Biochemist: What kind of surface does this minibinder cover on its target, ATP synthase subunit delta?

The target sequence is: MPNPRLAARYAKSLIDLANERSQLEPVYQDMLFLQLLCKESREFLVLLRSPVVKADKKVAIVEAVTKGKISELTTIFNRLLINKGRESNLPEVITSFIDQYKQQKGIHTVKLTTAAPVTEEMKKLIIGQVQKQTNMTNIDLKASVNEELIGGFVLEIGDQLIDASVAYDLNKIKSQFMNNDFIYKIR

The starting binder is: PNYSKEERKELRRSTKRTLRRELLFYAYNPGAGFTFDDEDWKEFAKEHPEEAEKVDKAVEALD

Predicted structure:
Amino acid sequence: MPNPRLAARYAKSLIDLANERSQLEPVYQDMLFLQLLCKESREFLVLLRSPVVKADKKVAIVEAVTKGKISELTTIFNRLLINKGRESNLPEVITSFIDQYKQQKGIHTVKLTTAAPVTEEMKKLIIGQVQKQTNMTNIDLKASVNEELIGGFVLEIGDQLIDASVAYDLNKIKSQFMNNDFIYKIR
Amino acid sequence: PNYSKEERKELRRSTKRTLRRELLFYAYNPGAGFTFDDEDWKEFAKEHPEEAEKVDKAVEALD
Repeated sequence: MPNPRLAARYAKSLIDLANERSQLEPVYQDMLFLQLLCKESREFLVLLRSPVVKADKKVAIVEAVTKGKISELTTIFNRLLINKGRESNLPEVITSFIDQYKQQKGIHTVKLTTAAPVTEEMKKLIIGQVQKQTNMTNIDLKASVNEELIGGFVLEIGDQLIDASVAYDLNKIKSQFMNNDFIYKIR
Repeated sequence: PNYSKEERKELRRSTKRTLRRELLFYAYNPGAGFTFDDEDWKEFAKEHPEEAEKVDKAVEALD
């Protein structure tokens, strides 16, 4: 069973250790790489969850896969998780680390889902409206397309409701070029 | 870092290759405690050519 509190504690411990060693940025890049690895390789996830592969073999394989790609500090941390039998939680630890890092740096992730690809000019307008309405200064906008949306779009900031005035402004801009309904997530 | 589509594809291929080679090697050598390297794989592939071919084909089949 996943244990998000355990994952958060490991992630916090790694952040603190990386800060002490003045290695926070390299370790953050390692977490981004490991997140990509977990996303791109189902077999890597299967290895981490395997009940039949012994810990020393998991360490050897994980270090072979990540050789030349991550720092020694991150390598030692992965080894610790495996030796503690916590390697199955590594994807959750990675995600928690990235989230805690972004929170400390004031970076806010905003997810935009649309029925069709948006232009860079539209992304700029959306970012500007979100900044005006929310006091966010550093926005990482992640755009995706869901063709099943009927003429609308969805903005997500974590799992929170987007301000109706921002939604109205975005619909007003869209209506100059298309006549679409606005869709957003409510918590 | 920003990874291109080609870099992501190479990551998937290299990861699958390493995982399958290591797991296969240790299945045939369960007592091995040493670091697996290219020479170990080369010798393994000579002894088990059909297994090595399966790994190569699986890696080549990735998009």

Structural biologist: It covers a mostly helical surface, where the target's Phe33, Leu36, Leu37, Phe44, Leu47, Ile61, Ala64 and Val65 form a hydrophobic patch with the acidic Glu40 and Glu43 alongside. The binder lays its first helix across this patch. All the structures here are computed, and every verdict on binding is a prediction from a modelled interface, with nothing measured. Each mutant is compared with the parent, meaning the best design so far.

Biochemist: What does Arg8Gln in the binder do?

Structural biologist: Predicted binding is reduced. Arg8, in the first helix, rests against the target's Leu36, whereas the glutamine mutant cannot be placed reliably on the target. Arginine's reach may matter, or its positive charge near an acidic surface.

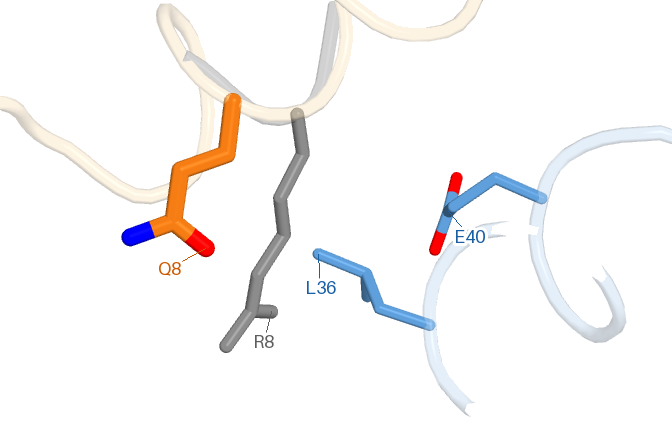
Arg8Gln near the target's Leu36 and Glu40, with the mutant laid onto the parent's pose, the old side chain gray, the new one orange and target residues blue. Throughout, dashed lines are the polar contacts of just the one model drawn; only those that persist from model to model count as bonds in the text.

Biochemist: And Arg8Ala, at the same position?

Structural biologist: It is also a poorer predicted binder, again without a dependable pose. Alanine lacks both the charge and the long stem that meets the target's Leu36, so neither substitution tells us which feature counts more. Arg8 stays.

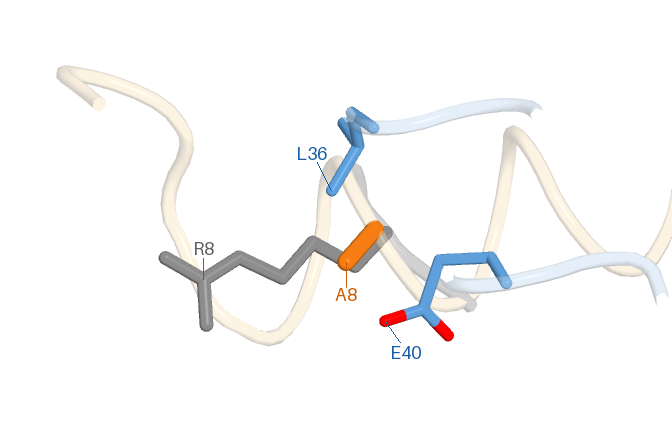
Arg8Ala beside the target's Leu36 and Glu40.

Biochemist: What about Arg12Tyr, one turn along the helix?

Structural biologist: The modelled interaction gets weaker. Arg12 lies against the target's Glu40 and forms a salt bridge with it. The mutant's placement is uncertain, but a neutral tyrosine cannot supply that charge pairing, which plausibly explains the loss.

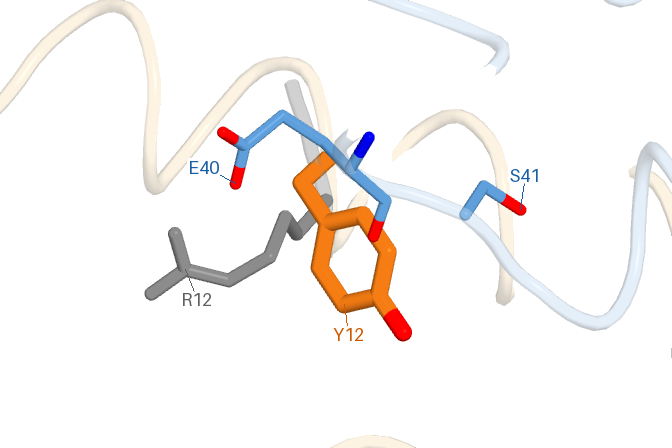
Arg12Tyr laid onto the parent's pose, with the target's Glu40 and Ser41.

Biochemist: How does the binder fare with Leu19Tyr and Gly33Trp together?

Structural biologist: The pair is predicted to diminish binding. Leu19 sits at the heart of the interface, among the target's Glu43, Phe44, Leu47, Ile61 and Val65, while Gly33 lies in a binder loop with no consistent target contact. No convincing arrangement emerges for the mutant. Tyrosine may be too large for that site, but replacing a flexible glycine could also disturb the loop.

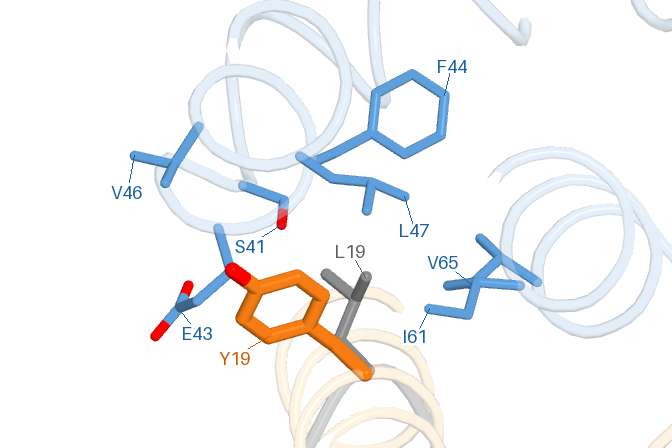
Leu19Tyr among the target's Glu43, Phe44, Leu47, Ile61 and Val65.

Biochemist: What happens with Thr15Tyr plus Leu23Met?

Structural biologist: This combination is computed to be unfavorable, so the starting design remains the parent. On the binder's helix, Thr15 touches the target's Leu37, and Leu23 meets the target's Ile61. The mutant has no trustworthy pose from which to read new contacts. An aromatic ring might crowd the space a small threonine occupies, though this pair alone cannot establish that.

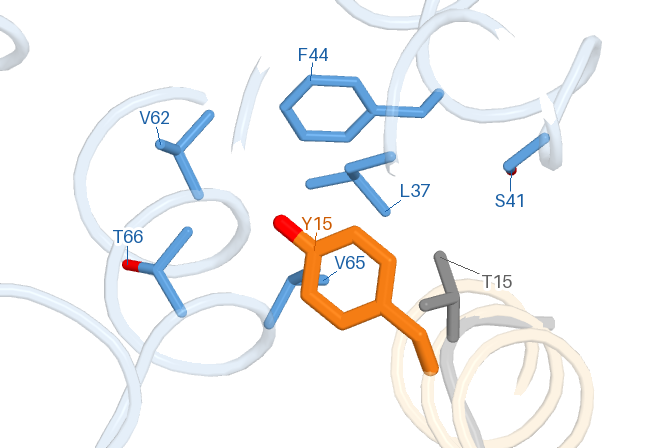
Thr15Tyr laid onto the parent's pose, near the target's Leu37, Ser41, Phe44 and Val65.

Biochemist: And Leu19Ile with Phe34Pro?

Structural biologist: Predicted binding is greatly improved, and both substitutions are carried forward. Ile19 meets the same target residues as leucine: Glu43, Phe44, Leu47, Ile61 and Val65. In the binder's loop, Phe34 has no steady partner, whereas Pro34 settles against the target's Asp56. The binder's Arg8 also gains a salt bridge to the target's Glu40. Isoleucine branches closer to the backbone and may fit more snugly, while proline may hold the loop in a useful shape. Since they arrive together, neither can take sole credit.

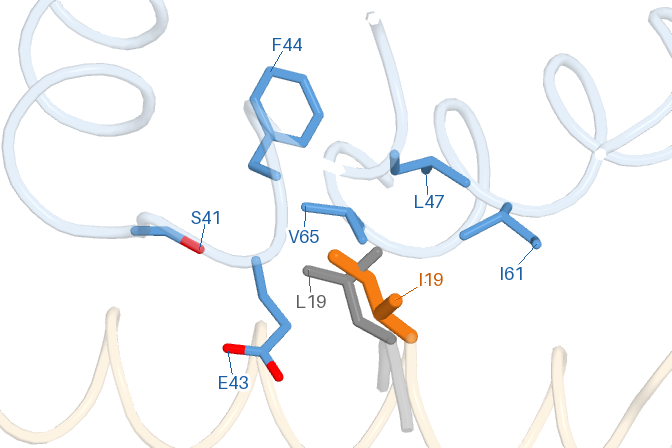
Leu19Ile surrounded by the target's Glu43, Phe44, Leu47, Ile61 and Val65.

Biochemist: On that parent, what do Leu11Met and Glu22Tyr do?

Structural biologist: They are predicted to boost binding, and this mutant becomes the parent. Met11 keeps leucine's contacts with the target's Phe33, Leu36 and Leu37 and extends to Glu40. Farther along the binder's helix, Glu22 touches only the target's Ile61, while Tyr22 also covers Ala60 and Ala64. Methionine's reach could help, as could removing a charge from beside a nonpolar surface.

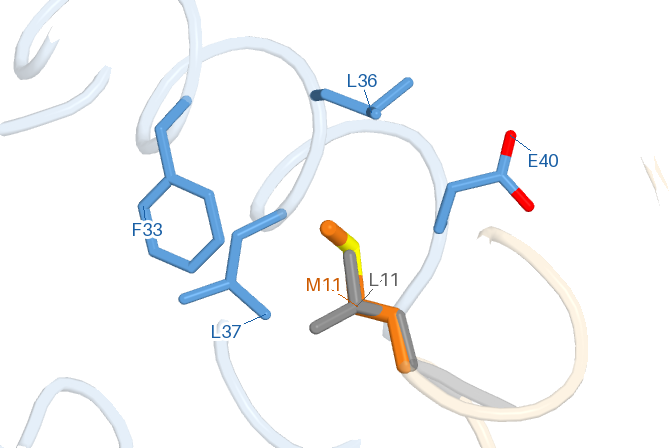
Leu11Met with the target's Phe33, Leu36, Leu37 and Glu40.

Biochemist: What is the effect of Ile19Asp?

Structural biologist: The modelled interaction gets much weaker. Ile19 nestles against the target's Phe44, Leu47, Ile61 and Val65, next to Glu43, and with aspartate there is no credible bound pose. Burying a carboxylate among hydrophobic groups is costly, and the neighboring glutamate probably adds repulsion.

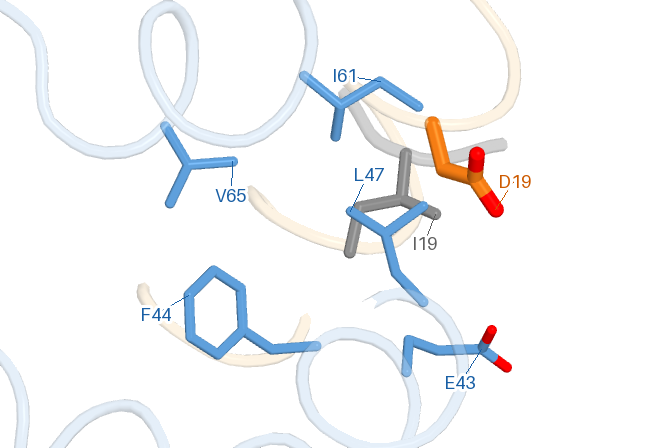
Ile19Asp amid the target's Glu43, Phe44, Leu47, Ile61 and Val65.

Biochemist: How about Met11His together with Ile19Val?

Structural biologist: That mutant is a poorer predicted binder. His11 retains the target's Phe33 and Leu36 and picks up Lys69, but gives up Leu37 and Glu40. Val19 reaches only the target's Glu43 and Ile61, losing Phe44, Leu47 and Val65. The binder's Thr15 also parts from the target's Leu37. A more polar residue at 11 and a shorter one at 19 seem to cover the patch less well, though their separate costs are unknown.

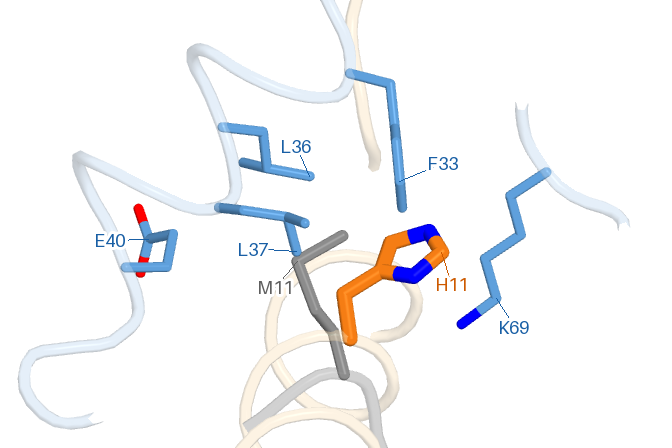
Met11His near the target's Phe33, Leu36, Leu37, Glu40 and Lys69.

Biochemist: What if Met11Leu and Pro34Phe restore the starting residues at those positions?

Structural biologist: Predicted binding is reduced. Leu11 still meets the target's Phe33, Leu36 and Leu37 but no longer Glu40. Phe34 merely grazes the target's Ala60, in place of proline's contact with Asp56. This supports keeping Met11 and Pro34, without showing how much each contributes.

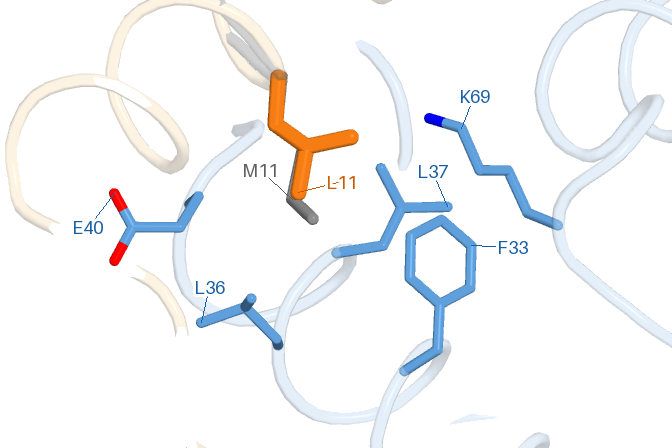
Met11Leu alongside the target's Phe33, Leu36, Leu37, Glu40 and Lys69.

Biochemist: And Tyr3Trp combined with Tyr22Ile?

Structural biologist: Together they are computed to be unfavorable. In the binder's opening loop, Trp3 keeps tyrosine's contact with the target's Leu36 and adds Phe33. Ile22, however, holds only the target's Ile61, losing Ala60 and Ala64. Elsewhere, the binder's Tyr26 and Pro34 lose their respective contacts with the target's Ile61 and Asp56. Those losses may outweigh whatever tryptophan adds, and neither substitution is kept.

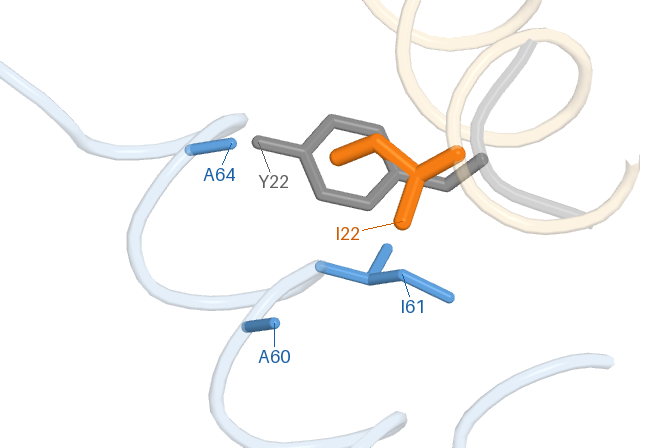
Tyr22Ile facing the target's Ala60, Ile61 and Ala64.

Biochemist: What does Met11Trp do by itself?

Structural biologist: It is predicted to diminish binding sharply. Tryptophan touches the same target residues as methionine, Phe33, Leu36, Leu37 and Glu40, so its own partners don't explain the drop. Nearby, though, the binder's Arg8 no longer lies against the target's Leu36 and Glu40, and the binder's Thr15 loses the target's Ser41. My inference is that the bulky, rigid ring props neighboring parts of the helix away from the surface.

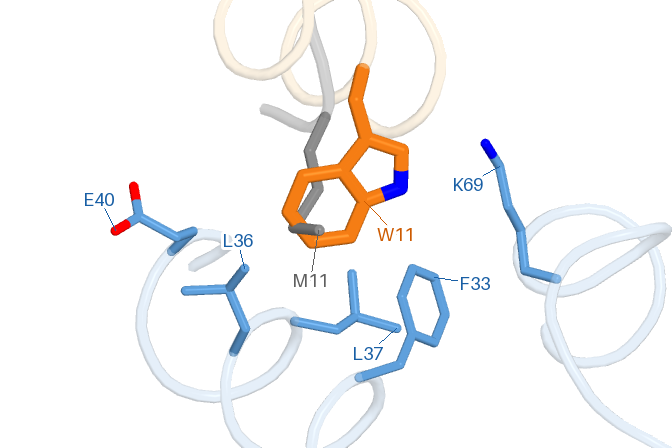
Met11Trp with the target's Phe33, Leu36, Leu37, Glu40 and Lys69.

Biochemist: How does Tyr22Met compare with the parent?

Structural biologist: The modelled interaction gets stronger, and Met22 is carried forward. Both side chains cover the target's Ala60, Ile61 and Ala64, so the contacts alone don't account for the gain. A flexible, nonpolar chain may conform to that surface better than a flat ring, while offering reach that isoleucine lacks and avoiding glutamate's charge.

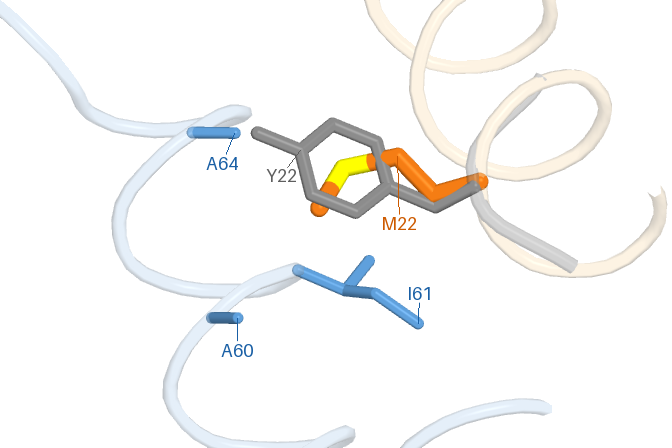
Tyr22Met beside the target's Ala60, Ile61 and Ala64.

Biochemist: What about Leu23Met, this time alone?

Structural biologist: Predicted binding is essentially unchanged, so the parent keeps Leu23. Methionine preserves the contact with the target's Ile61 and adds Val53, while the binder's Ile19 loses touch with Ile61. These shifts may offset each other. The result also hints that Thr15Tyr is the costly half of the earlier pair, although the parent differs.

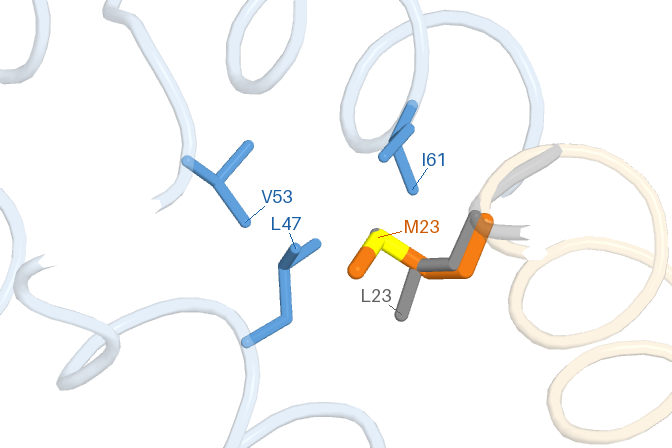
Leu23Met near the target's Leu47, Val53 and Ile61.

Biochemist: And what does Lys16Arg do?

Structural biologist: It gives a better predicted binder and is kept. At this helix position, lysine and arginine both lie against the target's Glu43 and form a salt bridge with it, and the binder's Ile19 again loses the target's Ile61. The contacts therefore offer no clear explanation. Arginine's broad guanidinium group may pair with the carboxylate in a more favorable geometry.

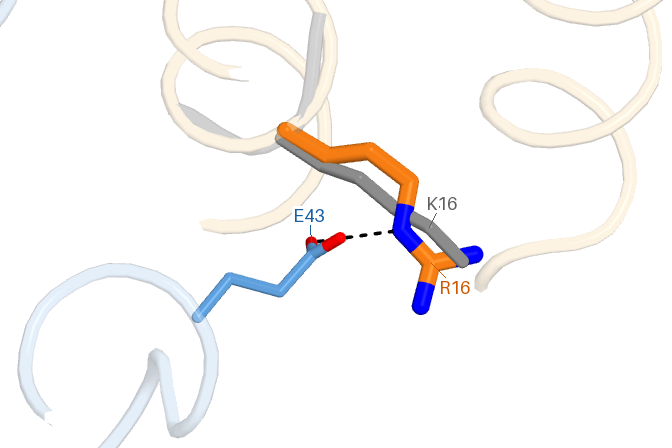
Lys16Arg next to the target's Glu43.

Biochemist: Which design comes out best overall?

Structural biologist: The one carrying Leu11Met, Lys16Arg, Leu19Ile, Glu22Met and Phe34Pro relative to the start. Its predicted binding is greatly improved over the starting design, and its interface is modelled with confidence.

Its sequence is: PNYSKEERKEMRRSTRRTIRRMLLFYAYNPGAGPTFDDEDWKEFAKEHPEEAEKVDKAVEALD

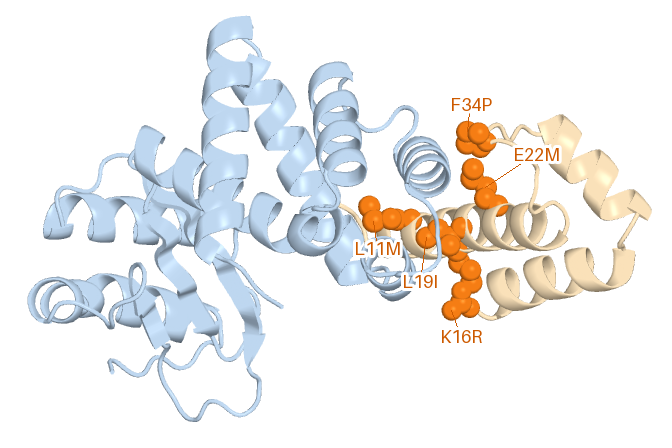
The whole final complex, with the target pale blue, the binder pale orange and the side chains that differ from the start as orange spheres.

Biochemist: So what does this target want from a binder?

Structural biologist: The predictions favor a helix that presents medium-sized nonpolar side chains to the hydrophobic patch. In the best design, Ile19 meets the target's Glu43, Phe44 and Val65, Met11 spans its Phe33, Leu36, Leu37 and Glu40, and Met22 covers its Ala60, Ile61 and Ala64. Small threonines at binder positions 15 and 18 fill in between, and position 23 accepts leucine or methionine.

Along the acidic edge they favor arginine, with binder positions 8 and 12 pairing with the target's Glu40, and 16 and 20 with Glu43. In the binder's loop, Pro34 rests on the target's Asp56 and Lys57, while the backbone at binder positions 30 and 32 hydrogen-bonds to that lysine.

The predictions argue most strongly against aspartate at binder position 19 and tryptophan at 11, and they also disfavor the neutral replacements at 8 and 12. Tyrosine at 15 or 19, valine at 19, histidine at 11 and isoleucine at 22 are suspect too, though each appears only in a paired substitution. Overall, they favor side chains that cover the hydrophobic patch without crowding it, flanked by positive charges that reach the target's glutamates.